# Mutating a minibinder against a galectin-related protein

Our target was galectin-related protein-like isoform X1 from Dunckerocampus dactyliophorus.

Target sequence: MKREATRRPKWKISSSEESKVSISSTEQKDQRHLAVPFRGHITGGMRPGRKVIIFAVLDAHPDRFYIALTCGCGMSREPPLDVALEICVRFKERQVLRRACVRGAWGRADSAVPFFPFIKDQPFKMEMQCEHGRFRVFLDGQQLFDFHHRVAPLHLIDTLWIRGSVAITKLA

Starting binder: MEEEEEKEKADLKAFKIFLRYFLFWFKRLVKNAKSSKVIFKIILNQLLNFKAFLKELKKRKKQ

This is the structural model for those sequences.
Amino acid sequence: MKREATRRPKWKISSSEESKVSISSTEQKDQRHLAVPFRGHITGGMRPGRKVIIFAVLDAHPDRFYIALTCGCGMSREPPLDVALEICVRFKERQVLRRACVRGAWGRADSAVPFFPFIKDQPFKMEMQCEHGRFRVFLDGQQLFDFHHRVAPLHLIDTLWIRGSVAITKLA
Amino acid sequence: MEEEEEKEKADLKAFKIFLRYFLFWFKRLVKNAKSSKVIFKIILNQLLNFKAFLKELKKRKKQ
């Protein structure tokens, strides 16, 4: 059973670069979380079988947080030109909103989930799996929703953004 | 009578799906909880999810 390539996008690897660059500094390595707002590159973009895994901890009094997959980086426009999937978790409303932005036009947000599993001040693991026709999003191993592709080709979806009331502990 | 039977089957299916998620998340969250304060947060979250499910179920019946 082969899961390596689908579960570990090569975008930061910062841990592997950190290991190589800082052989001795591995013992002195930074124990802090990755900075939020966060922006990272997905080498080669998304493709069927690829999975992005986010380990995070929610703030003690979260309002909302965002996780997005976009085409390209450094877009200064509002709205961004192509956002393949933006997830917005809203704690007051207990909603998980999902939408895409295609050529500057935001689509309607999907909001239905079978369950709101986010607990303030607690860790979670989110997996975003790319399939031929959709993203499947899992929280702590259970699928929370799927989202049919509205942006193509998939390999152009090469940037991860994270912002809001969340701290990142690990990306894989 | 057929309409009522179809609604019961749909409600049962929806309840079974909700219950699967409810039990999965409850078990996993409790297993990982390290304090009673966290347990209370988990219980509150489960109650809020059940309330939301019931609200959604009532909304579907009004259609």
């Amino acid at each position: 059973m082969k899961r390596e390539a689908t579960r570990r996008p090569k975008w930061k690897i910062s841990s592997s670069e950190e290991s190589k660059v800082s052989i001795s500094s591995t013992e002195q390595k930074d124990q802090r979380h990755l900075a939020v707002p966060f922006r990272g590159h997905i080498t080669g973009g998304m493709r069927p079988g690829r999975k992005v895994i986010i380990f995070a901890v929610l703030d003690a009094h979260p309002d909302r947080f965002y996780i997005a997959l976009t085409c390209g980086c450094g877009m200064s426009r509002e709205p961004p030109l192509d956002v393949a999937l933006e997830i917005c978790v809203r704690f007051k409303e207990r909603q998980v909103l999902r939408r895409a932005c295609v050529r500057g036009a935001w689509g309607r947000a999907d909001s239905a989930v079978p369950f709101f599993p986010f607990i303030k001040d607690q860790p979670f693991k989110m997996e975003m799996q790319c399939e031929h026709g959709r993203f499947r999003v899992f929280l702590d191993g259970q699928q929370l929703f799927d989202f049919h592709h509205r942006v193509a080709p998939l390999h152009l979806i090469d940037t991860l953004w994270i912002r809001g009331s969340v701290a990142i502990t690990k990306l894989a | 009578m057929e309409e009522e039977e179809e609604k019961e089957k749909a409600d049962l299916k929806a309840f079974k799906i909700f219950l699967r998620y409810f039990l999965f998340w409850f078990k996993r969250l409790v297993k990982n909880a390290k304090s009673s304060k966290v347990i209370f947060k988990i219980i509150l979250n489960q109650l809020l999810n059940f309330k939301a499910f019931l609200k959604e179920l009532k909304k579907r019946k009004k259609q």

All the structures and binding outcomes here were computational predictions, and none was measured.

## Phenylalanine 24 to arginine

This first binder mutant was predicted to bind far worse than the starting design, our baseline. Phe24, in the first helix, had rested against the target's Gln142. With arginine, the binder could not be placed reliably, so perhaps a flexible, charged chain was a poor substitute for a flat ring.

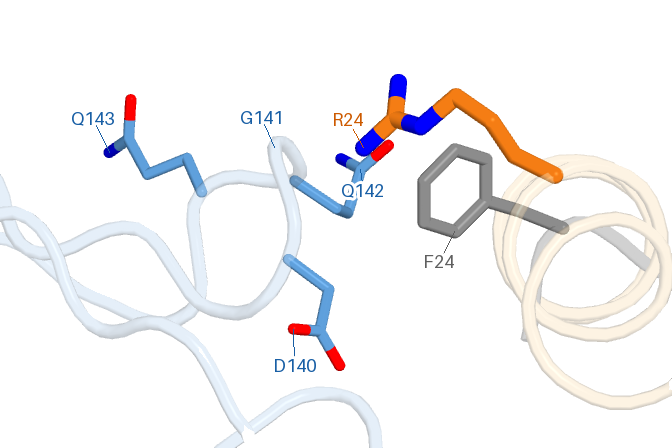
Phenylalanine 24 to arginine, overlaid on the earlier pose near target Asp140 and Gln142, with the old side chain gray, the new one orange and target residues blue. Here and below, any dashes link polar atoms that lie close in one sampled model; the description keeps to bonds found in a majority of the models.

## Phenylalanine 24 to asparagine, lysine 41 to threonine, isoleucine 42 to valine, glutamine 46 to tryptophan

Together these were predicted to be damaging. In the baseline's second helix, Lys41 had formed a salt bridge with target Asp121 and leaned on Ile119, which Ile42 grazed, while Gln46 met target Phe115. The mutant's pose was uncertain, and we could not single out a cause.

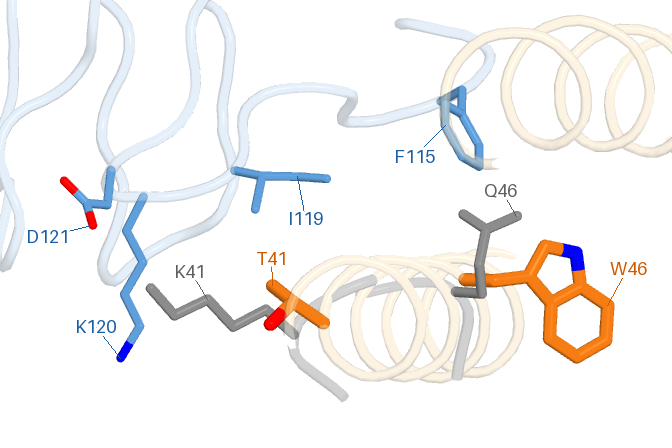
Lysine 41 to threonine and glutamine 46 to tryptophan, with target Phe115, Ile119 and Asp121.

## Phenylalanine 22 to isoleucine, arginine 28 to histidine, asparagine 45 to methionine, asparagine 49 to valine

By the score, this mutant was far inferior. Phe22 had touched target Phe115, and Arg28 had hydrogen-bonded to the target backbone at Asp140. Both asparagines had bonded to target Arg94 and the Phe116 backbone. No dependable pose emerged, possibly in part because methionine and valine side chains could not replace those bonds.

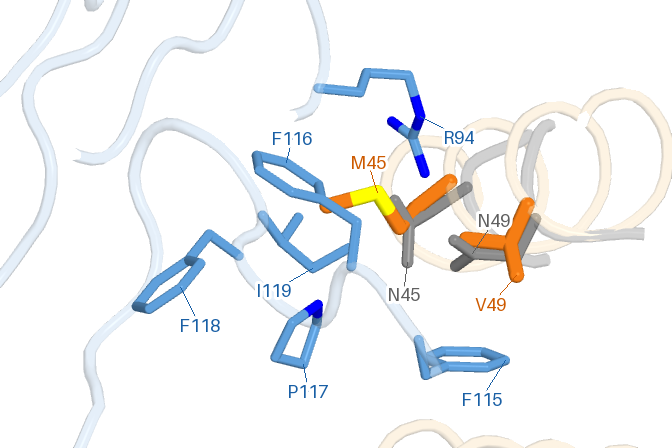
Asparagine 45 to methionine and asparagine 49 to valine, overlaid on the earlier pose near target Arg94 and Phe116.

## Tyrosine 21 to valine

Predicted binding fell sharply. Tyr21, in the first helix, had nestled against target Pro114, Phe115 and Gln142, and hydrogen-bonded to Gln142 and the Gln143 backbone. Valine, short and nonpolar, presumably could do neither job well, and the binder's placement became unclear.

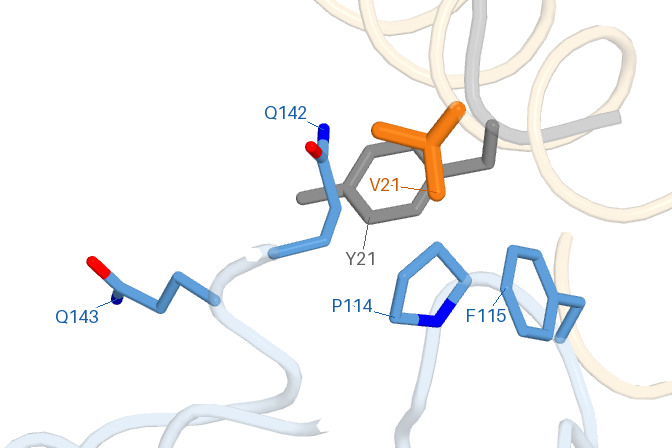
Tyrosine 21 to valine, with target Pro114, Phe115, Gln142 and Gln143.

## Tyrosine 21 to phenylalanine

This mutant was predicted to bind worse. It kept the ring and dropped only the hydroxyl, yet lacked a trustworthy pose. That suggested the hydrogen bonds to target Gln142 and Gln143 mattered.

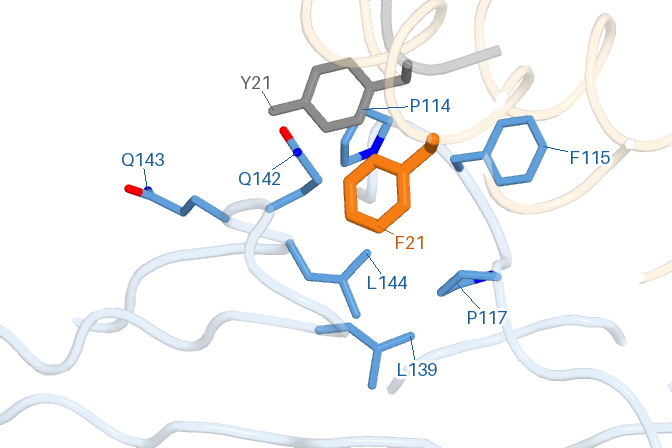
Tyrosine 21 to phenylalanine, with target Pro114, Phe115, Gln142 and Gln143.

## Tyrosine 21 to tryptophan

Tryptophan was inferior by the score, and its pose was unresolved. Its larger ring could donate a hydrogen bond, but probably not from where the tyrosine hydroxyl had sat.

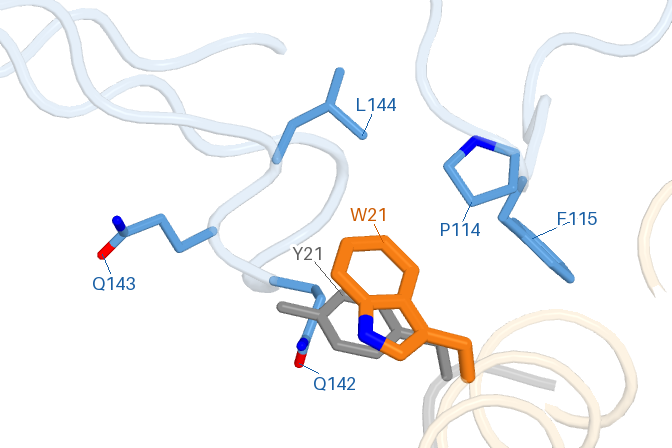
Tyrosine 21 to tryptophan, with target Pro114, Phe115, Gln142 and Gln143.

## Tryptophan 25 to methionine, leucine 48 to asparagine

This pair was predicted to be severely damaging. Trp25 had covered a largely hydrophobic target patch of Phe115, Pro117, Leu139 and Gln142, while Leu48 lay along target Arg94. The mutant had no reliable pose, and lost nonpolar contact at either site could have contributed.

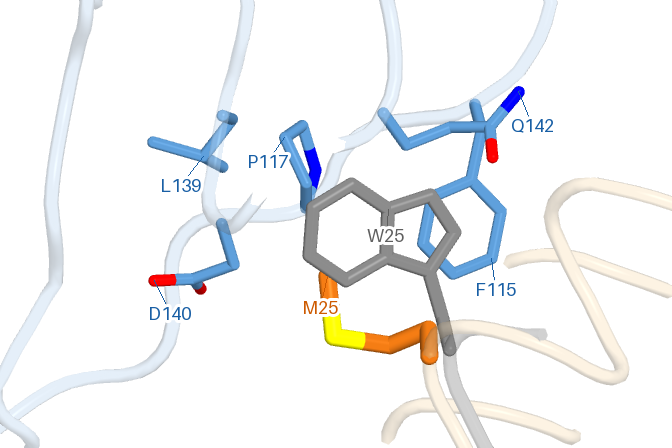
Tryptophan 25 to methionine, with target Phe115, Pro117, Leu139 and Gln142.

## Phenylalanine 18 to tyrosine, phenylalanine 22 to leucine

Here the prediction was for much worse binding. Both binder rings, a helical turn apart, had pressed against target Phe115. Adding a hydroxyl to one and replacing the other may have disturbed that aromatic cluster, though the pose was too uncertain to tell.

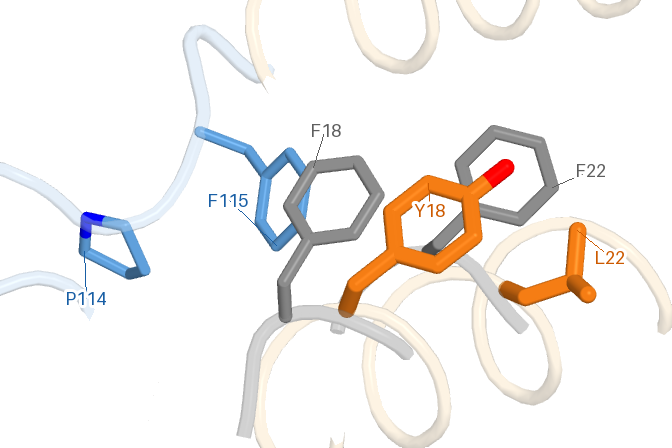
Phenylalanine 18 to tyrosine and phenylalanine 22 to leucine, with target Pro114 and Phe115.

## Arginine 28 to lysine

Lysine was predicted to be advantageous, and this mutant became the baseline. Lys28 stayed against target Asp140, keeping a positive charge by the acid, but lost arginine's hydrogen bond to the backbone there. That bond was apparently dispensable, although the contacts did not explain the gain.

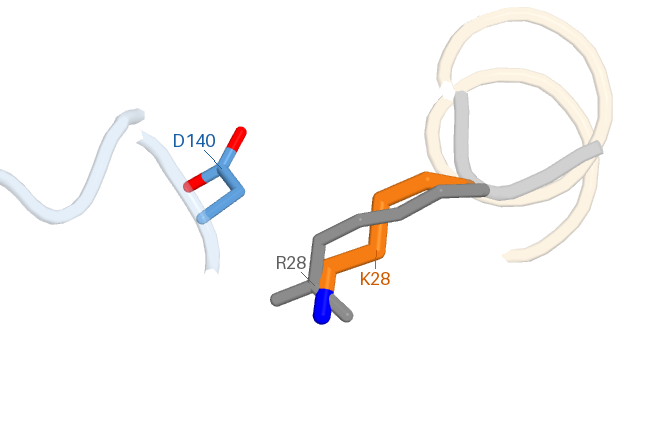
Arginine 28 to lysine, with target Asp140.

## Tryptophan 25 to phenylalanine, alanine 52 to glutamine

This mutant was superior by the score, so we carried both mutations forward. The smaller Phe25 still reached target Phe115, Pro117, Leu139 and Gln142. In the second helix, where alanine had made no lasting contact, Gln52 lay against target Arg94 and hydrogen-bonded to it. Binder Lys41 lost a contact with target Lys120. The new bond was a plausible benefit, but neither mutation was tested alone.

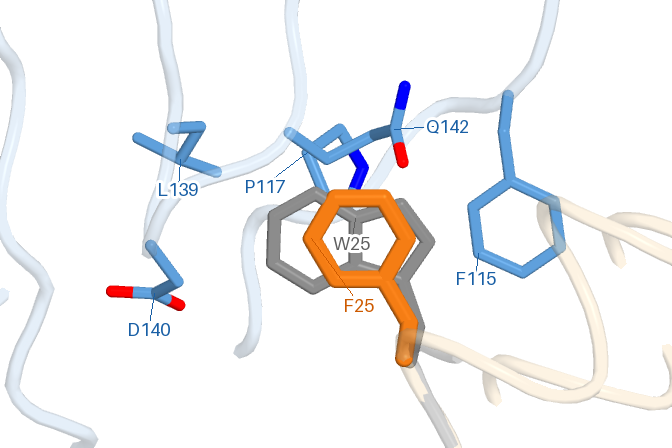
Tryptophan 25 to phenylalanine, with target Phe115, Pro117, Leu139 and Gln142.

## Tyrosine 21 to leucine

On the new baseline, leucine was predicted to bind worse. It preserved the contacts with target Pro114, Phe115 and Gln142, but not the hydrogen bonds. Among shifts elsewhere, binder Ile17 reached target Pro114 and binder Val38 left target Gln122. Nonpolar bulk alone seemed insufficient at position 21.

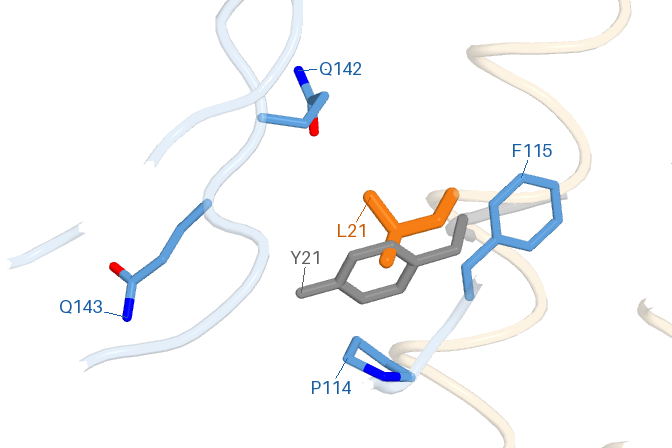
Tyrosine 21 to leucine, with target Pro114, Phe115, Gln142 and Gln143.

## Tyrosine 21 to threonine, phenylalanine 25 to tyrosine

These mutations were predicted to be highly damaging, and left the pose in doubt. Threonine was probably too short to reach tyrosine's bonding partners, while Tyr25 may have pushed a hydroxyl into the target's hydrophobic patch. We could not separate the effects.

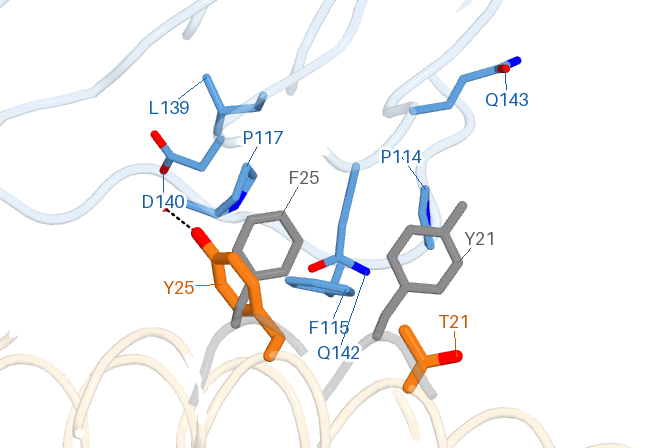
Tyrosine 21 to threonine and phenylalanine 25 to tyrosine, with target Phe115, Leu139, Gln142 and Gln143.

## Alanine 14 to leucine, arginine 20 to lysine, phenylalanine 24 to tyrosine, lysine 41 to leucine

This combination was predicted to bind better and became the baseline. Position 14 still had no stable target contact, and Lys20 only brushed target Gln142, as arginine had. Tyr24 kept a ring against Gln142 and added a hydrogen bond to the target's Asp140 backbone. Leu41 gave up the salt bridge to target Asp121 but stayed on Ile119, a natural nonpolar partner, while binder Leu29 lost touch with it. The added bond may have helped, but the credit belonged to the set.

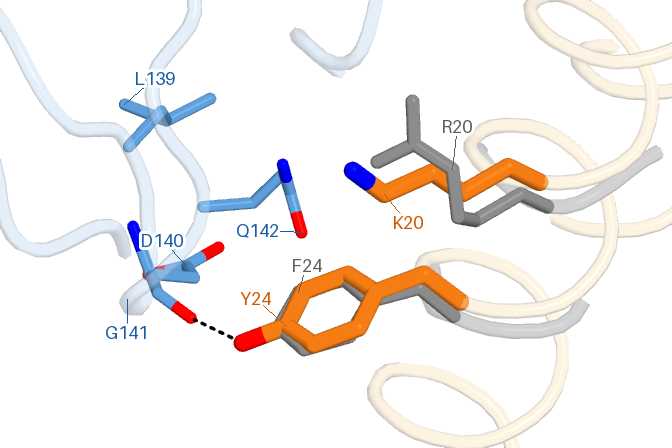
Phenylalanine 24 to tyrosine and arginine 20 to lysine, with target Asp140 and Gln142.

## Tyrosine 21 to leucine, phenylalanine 22 to isoleucine, phenylalanine 25 to leucine, asparagine 49 to isoleucine

The score marked this mutant as greatly inferior. It removed rings that had surrounded target Phe115, along with the amide bonded to the target's Phe116 backbone. With no credible pose, we could only infer that aliphatic chains failed to match the lost shapes and hydrogen bonds.

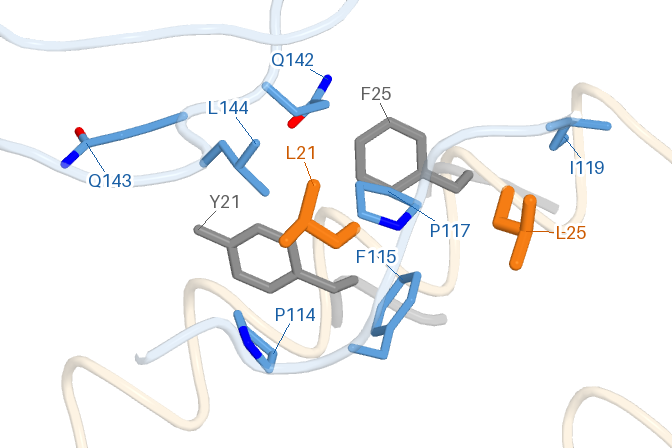
Tyrosine 21 to leucine and phenylalanine 25 to leucine, with target Phe115, Pro117 and Gln142.

## Phenylalanine 25 to histidine, glutamine 52 to arginine

Far worse binding was predicted for this pair, and the binder's position was unsettled. Histidine offered a more polar ring to the target's hydrophobic patch, and arginine put a positive charge where Gln52 had bonded to target Arg94. Either mismatch might have been responsible.

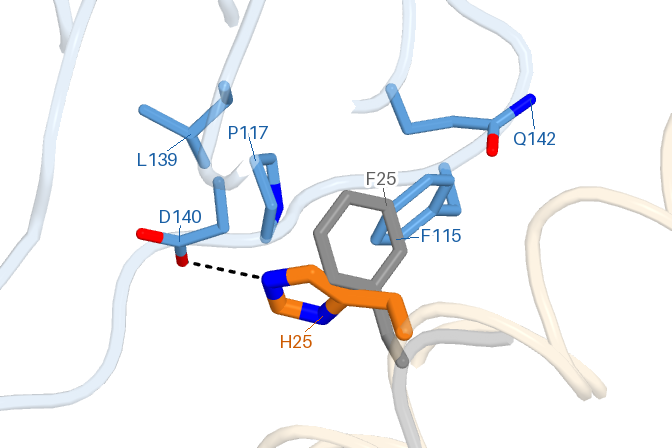
Phenylalanine 25 to histidine, with target Phe115, Pro117 and Leu139.

## Asparagine 32 to lysine

This mutation was predicted to be tolerated, with essentially no change, and we kept the baseline. Asn32, in the first helix, had no persistent target contact, and lysine merely skimmed target Pro123 and Asp140. Binder Leu29 regained target Ile119. The site seemed too peripheral to matter much.

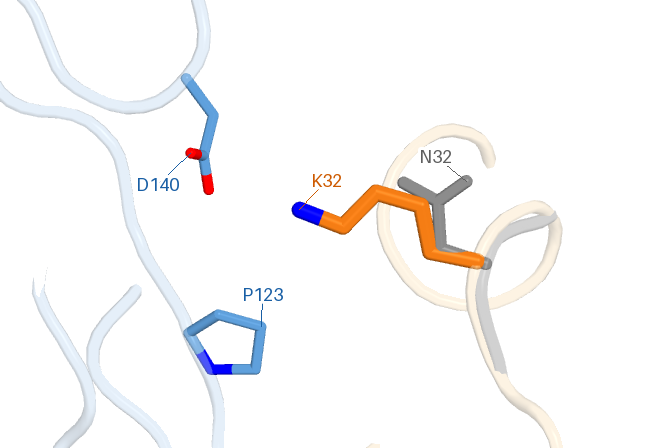
Asparagine 32 to lysine, with target Pro123 and Asp140.

## Tyrosine 21 to leucine, with tyrosine at 24

In this background, leucine was again inferior by the score. It sat against the same target residues without bonding to Gln142 or Gln143. Binder Ile17 reached target Pro114 and binder Asn49 bonded to target Arg94, but these apparently did not compensate.

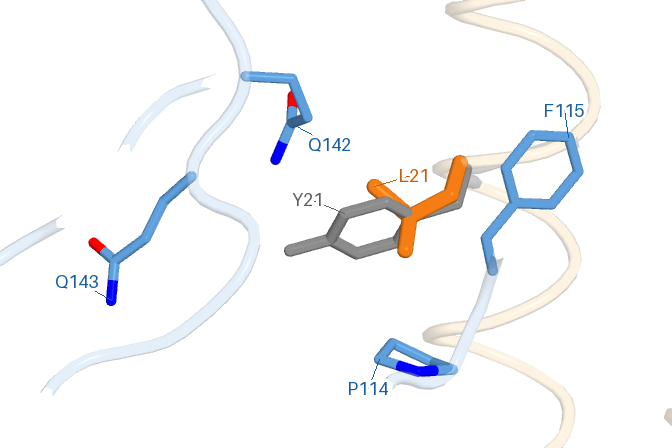
Tyrosine 21 to leucine, with target Pro114, Phe115, Gln142 and Gln143.

## Phenylalanine 26 to threonine

Threonine was predicted to be damaging, although neither residue had steady contact with the target. Binder Leu29 replaced Leu41 against target Ile119, and binder Asn45 and Asn49 gained bonds to target Arg94. Those shifts did not explain the loss. Perhaps Phe26 had helped hold the binder's own helices together.

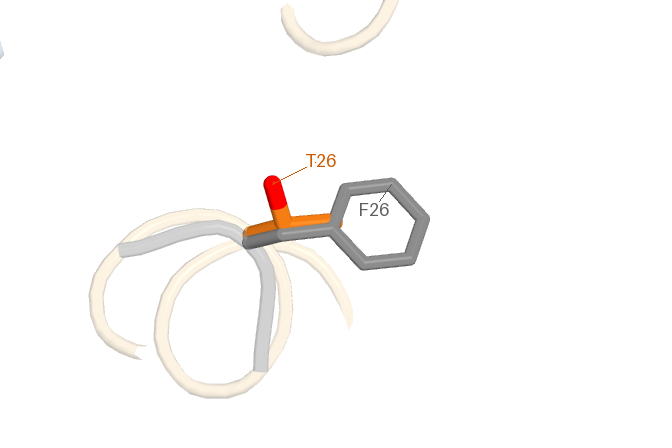
Phenylalanine 26 to threonine, with no target residue near enough to draw.

## What the predictions favored

The best design carried Leu14, Lys20, Tyr24, Phe25, Lys28, Leu41 and Gln52. It had a confidently modelled interface and was predicted to bind far better than the start.

Final binder: MEEEEEKEKADLKLFKIFLKYFLYFFKKLVKNAKSSKVIFLIILNQLLNFKQFLKELKKRKKQ

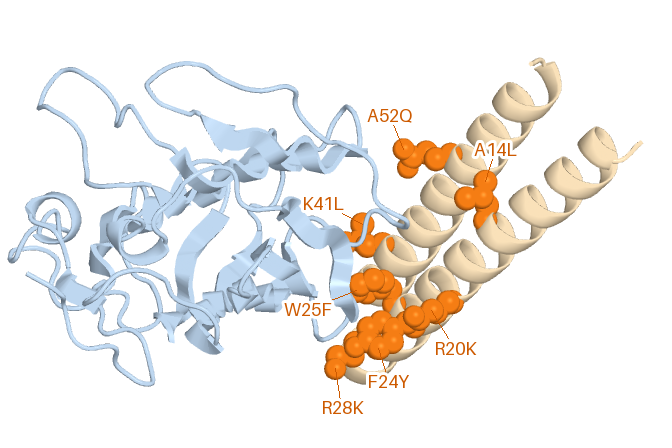
The final complex, with the target pale blue, the binder pale orange and side chains that differ from the start as orange spheres.

On the binder's first helix, the predictions favored aromatic rings around target Phe115: phenylalanines at 18, 22 and 25, and above all Tyr21, whose hydrogen bonds to target Gln142 and Gln143 no tested replacement made up for. Beside target Asp140, they favored Lys28 and, as part of a set, Tyr24.

On the second helix, the favored design met target Ile119 with nonpolar Leu41 and Ile42. It offered neutral amides at 45, 49 and 52 to target Arg94 and the Phe116 backbone, with Leu48 alongside the arginine. Most of those preferences rested on combined mutations.

The predictions argued against replacing Tyr21, putting arginine at 24 or swapping Phe26 for threonine. More tentatively, they warned against polar or nonaromatic residues at 25, nonpolar ones at 45 and 49, and a positive charge facing target Arg94.